# Mutating a nanobody against a DUF4440 protein

The target is a DUF4440 domain-containing protein from Bacilli.

Target sequence: MNNIKEVLNGYFVAWNEGFISKNGDGIRGYMSKSFVGYWAHSSIDHPEPYYYDYDLNSVLNQMNNAEKSFEVVTITERKNGEEYIISGRETNEINGEPYAAQCMFVWRKEDGEWKLLREYIELER

Starting nanobody (both chains are numbered sequentially): QVQLVETGGGLVQAGGSLRLSCAASGRTLYDYTSAWFRQAPGTEREFVALIKFPPKKYYADSVKGRFVISRDNDKNMAYLQMNSLKSEDTAIYYCGATEKGTDEDLRRPEAYDYWGQGTQVTVSS

This is the structural model for those sequences.
Amino acid sequence: MNNIKEVLNGYFVAWNEGFISKNGDGIRGYMSKSFVGYWAHSSIDHPEPYYYDYDLNSVLNQMNNAEKSFEVVTITERKNGEEYIISGRETNEINGEPYAAQCMFVWRKEDGEWKLLREYIELER
Amino acid sequence: QVQLVETGGGLVQAGGSLRLSCAASGRTLYDYTSAWFRQAPGTEREFVALIKFPPKKYYADSVKGRFVISRDNDKNMAYLQMNSLKSEDTAIYYCGATEKGTDEDLRRPEAYDYWGQGTQVTVSS
């Protein structure tokens, strides 16, 4: 439980460092090679998946004055502590304006390291 | 209502560069697809490039490697950097925006809800 919270905090630190450096390598280091993500909002019925190799640098370059934060709502331990399902609210503050999303993450232990396996992000609108 | 205004067009010699800008007002482009289309006399609007979240960029085959699309969500601006310009790039360039559509649909002008008035690019040989 506490170890996964530290991993999660490190992931968001990596995002915030990436917004400054415009280099997504720190973020990708947290991702499973089997990663699948979905991003949606009320006008998207069928979000298309994105994978381990998605263009993180493009995301970072779209936001010059941004900060990402996350508020945990639930943490559910699975597979005898080898997997966690985390739900919460992610906020991207862009030039002082907050854009919040409902999020679910799946984190899995792979070769002794915690990796982000799945994310589902739905922008609040 | 989203309003889009293109700037940066002009006359340039073949081999030269131009940067087009698309200023958005009314709403942020954060959760929109931004795209550039172009239209030469006697033709229909043709797809040039798009940028969306989740982080995908697509280019028409005729401009791959020469044009770079980008977006600055802090300033609510989309950009098209056009390098190695050719006479066949001469057209009116239009900025479009929409909050929905599949990746295939987004290459078609019918997918876009908002358009600017266009900016002329003329490439002399």

All structures and binding outcomes here come from computational prediction rather than measurement.

## Design 1: I51→M

I51, in the binder's CDR2, rests against Q62 on a target helix. Is the predicted effect of I51→M on affinity positive, negative, or null?

Result: Null. Methionine only grazes target S58 and Q62, and the binder's Y30 and P55 lose contact with target L123 and Y54, respectively. Close packing from position 51 seems dispensable, and the starting design remains the running best.

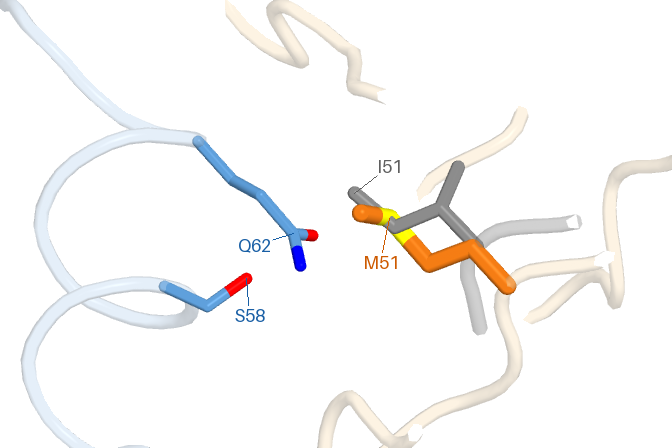
I51→M near target S58 and Q62, with the old side chain gray, the new one orange and target residues blue. The close-ups each come from a single predicted structure, whose polar contacts are dashed; the text counts only contacts that most of the models share.

## Design 2: K52→I/T102→Y

The binder's K52 (CDR2) brushes target Q62, and its T102 (CDR3) brushes target E48. Is the K52→I/T102→Y variant predicted to bind worse than the running best?

Result: No, they're comparable. I52 makes no lasting contact, while Y102 lies against target P47 and E48, and binder D103 meets target H46. The added packing may be worth little, or the two mutations may cancel. Neither is kept.

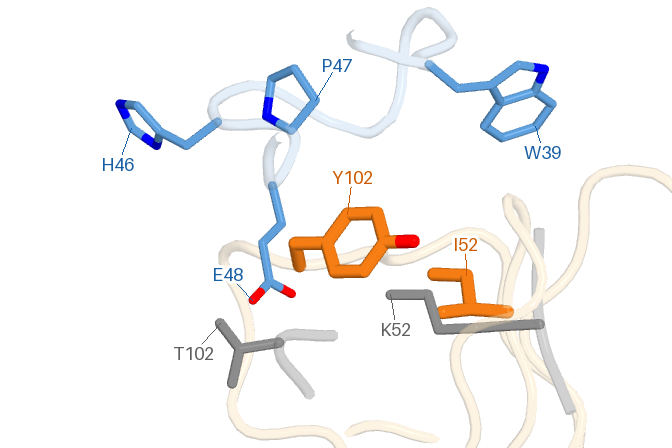
K52→I/T102→Y with target W39, H46, P47 and E48.

## Design 3: K100→R

K100, in the binder's CDR3, makes only glancing contact with target S43. Does K100→R improve predicted binding?

Result: No, it's roughly neutral. Arginine keeps the positive charge and the same faint contact, which probably explains the tie. The running best is unchanged.

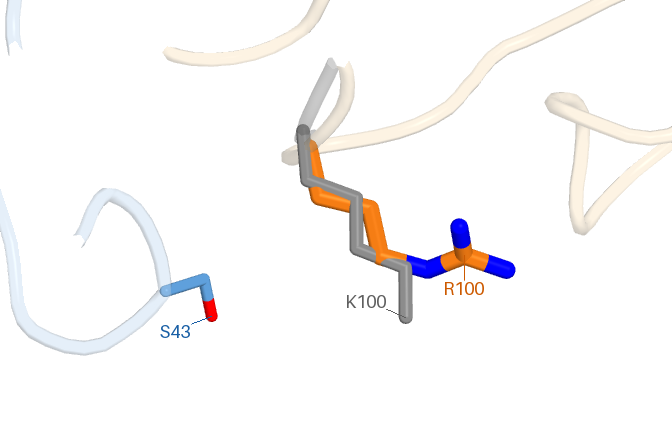
K100→R beside target S43.

## Design 4: D31→G

D31, in the binder's CDR1, forms a salt bridge with target R125, sits against L123 and hydrogen-bonds through its backbone to H41. Is the computed effect of D31→G on affinity positive, negative, or null?

Result: Positive. Glycine only skims target W39 and H41, while binder E99 now packs against H41. The contacts alone don't explain the gain, since a salt bridge disappears. Removing the side chain may relieve crowding or let the loop bend more comfortably. This design becomes the running best.

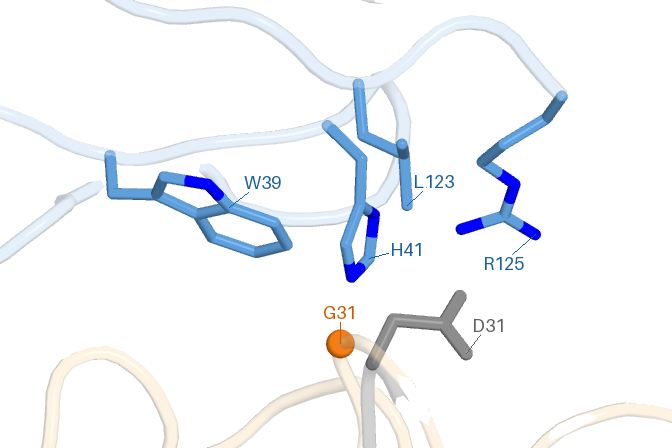
D31→G among target W39, H41, L123 and R125.

## Design 5: P55→A

In the running best, P55 of CDR2 presses against S58 and V59 on the target helix. Is the P55→A variant expected to bind worse than the running best?

Result: No, it's better. Alanine touches target D55, S58, V59 and Q62 only lightly. The backbone of binder P54 gains a hydrogen bond to target Q62, although P54 loses its packing on W39, and binder Y58 gains a hydrogen bond to target E48. Replacing one of two consecutive prolines plausibly frees the loop to settle against the helix. A55 joins G31 in the running best.

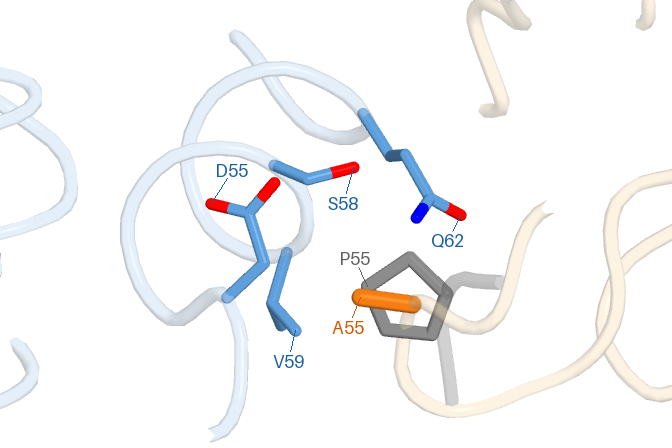
P55→A facing target D55, S58, V59 and Q62.

## Design 6: A55→V

The binder's new A55 makes light contacts with target D55, S58, V59 and Q62. Does A55→V improve modelled binding?

Result: No, it makes binding worse. Valine packs against target Y54 and V59, and binder P54 returns to target W39, so more packing does not guarantee a better prediction. Like proline, branched valine is bulkier than alanine and restricts the backbone, which may suit this turn poorly. A55 stays.

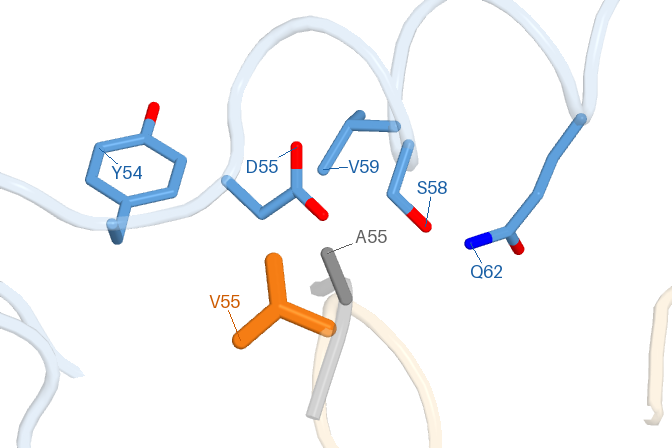
A55→V with target Y54, D55, S58, V59 and Q62.

## Design 7: G31→I

In the current model, the binder's G31 hydrogen-bonds through its backbone to target H41. Is the predicted effect of G31→I on affinity positive, negative, or null?

Result: Negative. Isoleucine reaches target L123, but the bond to H41 is gone. Both aspartate and isoleucine lean on L123 and both trail glycine, suggesting that this position needs room or flexibility more than a side-chain contact. G31 stays.

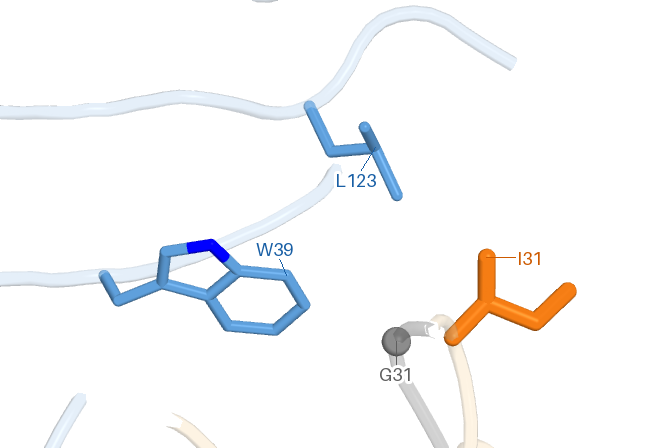
G31→I near target W39 and L123.

## Design 8: K56→R

K56, in the binder's CDR2, now makes only marginal contact with target E48. Is the K56→R variant predicted to bind worse than the running best?

Result: No, they're comparable. Arginine lies along target E48, forms a salt bridge with it and hydrogen-bonds to the backbone of P49. Such polar contacts on a loop may barely repay the cost of displacing water and immobilizing a long side chain. The mutation is not kept.

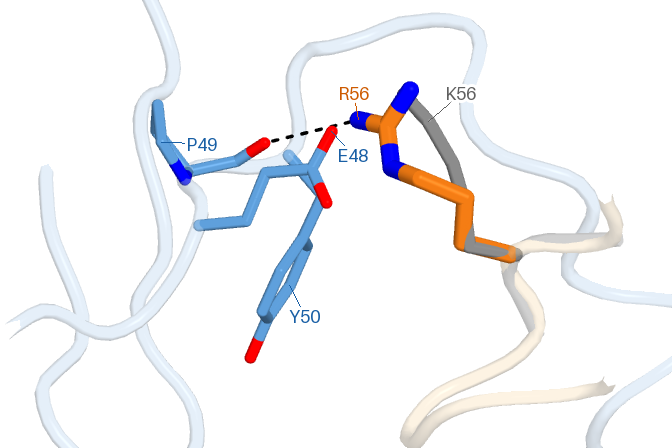
K56→R beside target E48, P49 and Y50.

## Design 9: P54→A/E99→Q

The binder's P54 (CDR2) packs against target Y50 and Y54, and its backbone bonds to Q62. The binder's E99 (CDR3) has a salt bridge to target R125 and a backbone hydrogen bond to H41. Does P54→A/E99→Q improve predicted binding?

Result: No, it makes binding much worse. A54 only brushes target Y50 and V59 and lacks the Q62 bond. Neutral Q99 keeps the H41 bond and packs there, but loses the salt bridge. Either the missing proline ring against the tyrosines or the missing charge could be responsible, and this design cannot separate them. Both mutations are dropped.

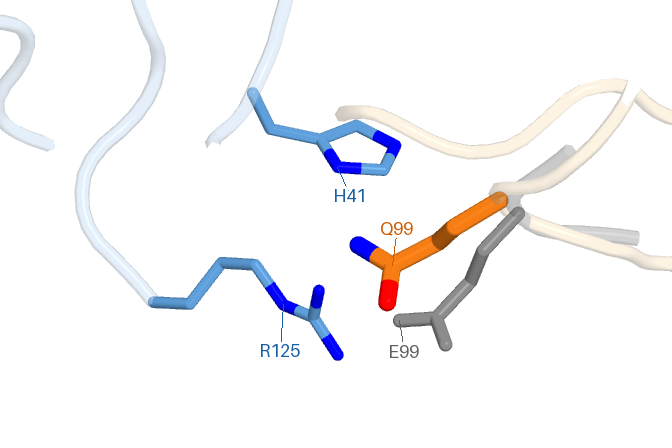
The E99→Q mutation with target H41 and R125.

## Design 10: Y30→G

Y30, in the binder's CDR1, lies against I94, Y99 and L123 on the target's strands and hydrogen-bonds to N92. Is the computed effect of Y30→G on affinity positive, negative, or null?

Result: Strongly negative. The model no longer places the binder with confidence, so no new contacts can be described. Tyrosine probably anchors the complex, with its ring covering a hydrophobic patch and its hydroxyl meeting a polar partner. Y30 stays.

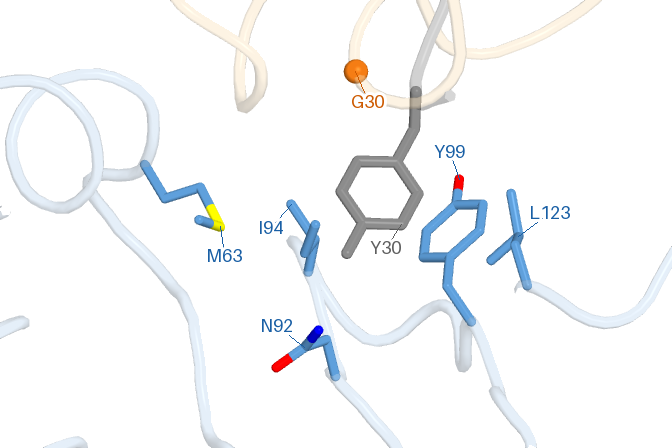
Y30→G with target M63, N92, I94, Y99 and L123.

## Design 11: Y58→M

Y58, in the binder's CDR2, hydrogen-bonds to target E48. Is the Y58→M variant expected to bind worse than the running best?

Result: No, they're comparable. Methionine has no stable contact with the target. Binder D103 trades a hydrogen bond to target H46 for a backbone bond to E48, bringing the two acids close. The tyrosine's bond appears to be minor or replaceable, and the running best is unchanged.

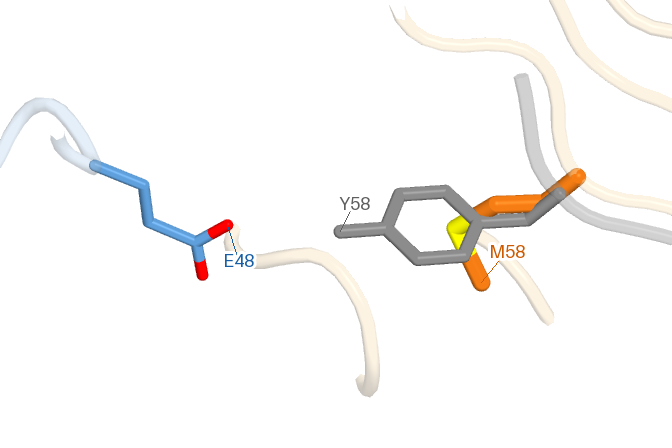
Y58→M near target E48.

## Design 12: T28→S/S34→L

Both positions are in the binder's CDR1, where T28 rests on target Y99 and S34 has no consistent target contact. Does T28→S/S34→L improve modelled binding?

Result: Yes. S28 still packs on target Y99 and adds a hydrogen bond to it, while L34 stays clear of the target. In the binder's framework, N73 gains packing on target Q62, and D74 shifts its packing from target N65 to I94. Serine may orient its hydroxyl more freely than threonine, or leucine may support the loops from within the nanobody. Neither is tested alone, so the credit is unassigned, and both enter the running best.

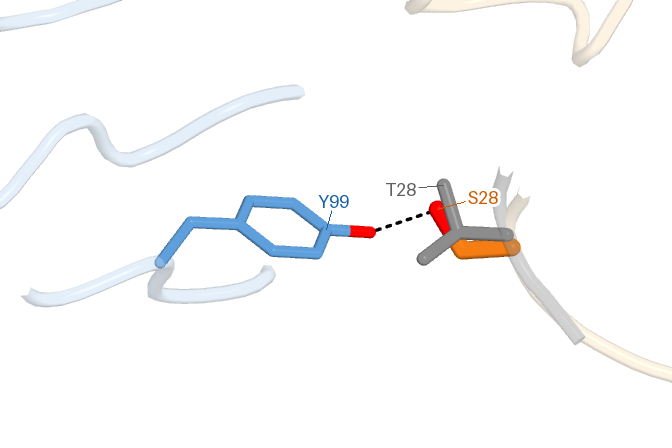
The T28→S mutation beside target Y99.

## Design 13: K100→R

In the updated running best, K100 of CDR3 has no persistent contact with the target. Is the predicted effect of K100→R on affinity positive, negative, or null in this background?

Result: Null. Arginine finds no partner either. Two ties in different backgrounds suggest that the target is indifferent to which basic residue sits here. K100 stays.

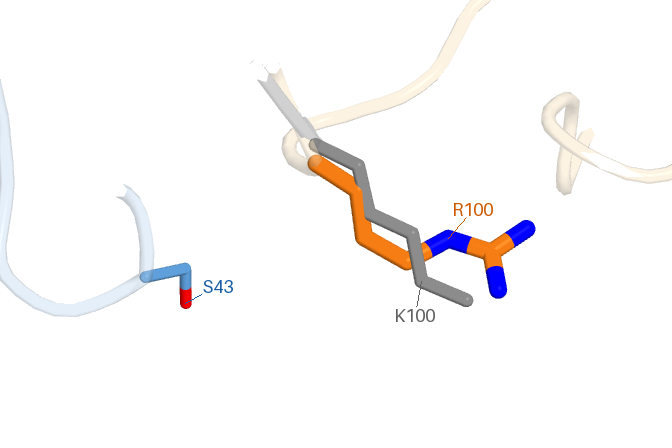
K100→R with target S43.

## Design 14: T102→D

T102, in the binder's CDR3, now makes no regular contact with the target. Is the T102→D variant predicted to bind worse than the running best?

Result: No, they're comparable. Aspartate packs against target E48 and hydrogen-bonds to its backbone, but also brings like charges together. Binder P54 loses contact with target Y54. Gains and losses may cancel, or, as the earlier tie involving tyrosine also suggests, this position may matter little. The mutation is not kept.

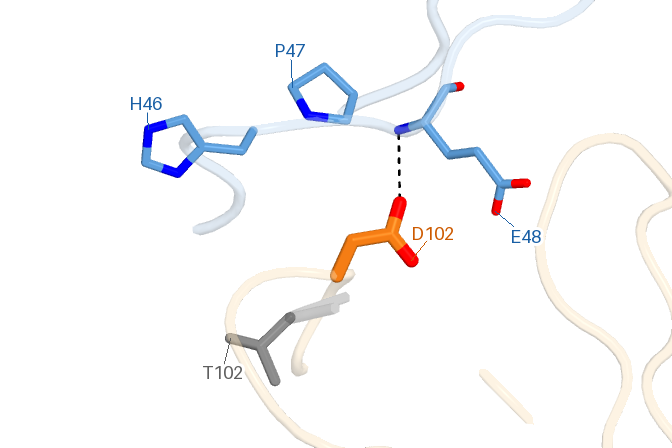
T102→D near target H46, P47 and E48.

## Design 15: E99→T

The binder's E99, in CDR3, retains its salt bridge to target R125 and its backbone hydrogen bond to H41. Does E99→T improve predicted binding?

Result: No, it makes binding worse. Short, uncharged threonine loses both interactions and only skims target H41 and S43. Target E48 also loses its bonds to binder K52 and Y58, and the acidic binder D103 moves against it. Both designs lacking E99 lose the R125 salt bridge and fare worse, which suggests that a long acidic side chain matters here. E99 stays.

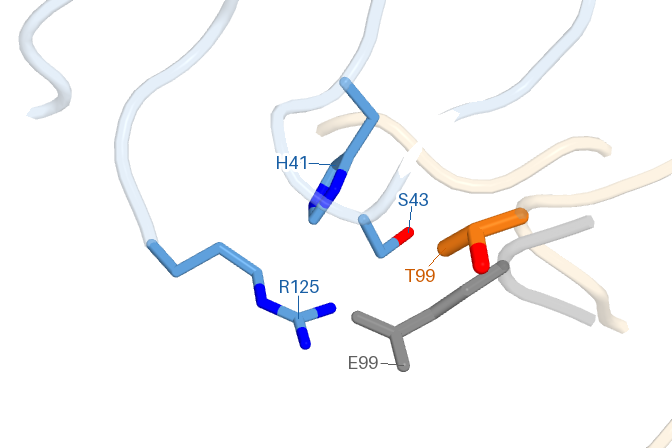
E99→T with target H41, S43 and R125.

## The overall best

Design 12 is the overall best, carrying T28→S/D31→G/S34→L/P55→A. It is predicted to bind far better than the start, and its interface is modelled with confidence.

Final sequence: QVQLVETGGGLVQAGGSLRLSCAASGRSLYGYTLAWFRQAPGTEREFVALIKFPAKKYYADSVKGRFVISRDNDKNMAYLQMNSLKSEDTAIYYCGATEKGTDEDLRRPEAYDYWGQGTQVTVSS

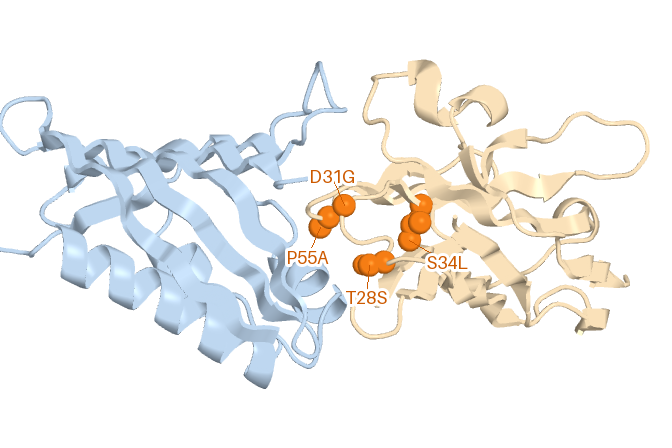
The final complex, with the target pale blue, the binder pale orange and side chains that differ from the start as orange spheres.

## What this target wants

The predictions favor tyrosine at binder position 30, covering target I94, Y99 and L123 and bonding to N92, and glutamate at binder position 99, pairing with target R125. They also favor small residues at two binder loop positions, glycine at 31 and alanine at 55. Serine at 28 and leucine at 34 are favored as a pair.

The binder's F53 and P54 supply ring-shaped side chains against target W39, with P54 also meeting Y50 and Y54. The binder's polar framework residues R71, N73 and D74 engage target Q62 to N65, with D74 also reaching I94 and N95. None of these binder residues is tested alone, so their importance is inferred mainly from contacts.

Extra contacts around target E48 bring no predicted gain, and binder positions 51, 52, 56, 58, 100 and 102 tolerate the mutations tried. In the binder, the predictions argue against removing the Y30 ring, losing the E99 charge, or placing bulky, branched side chains at 31 or 55.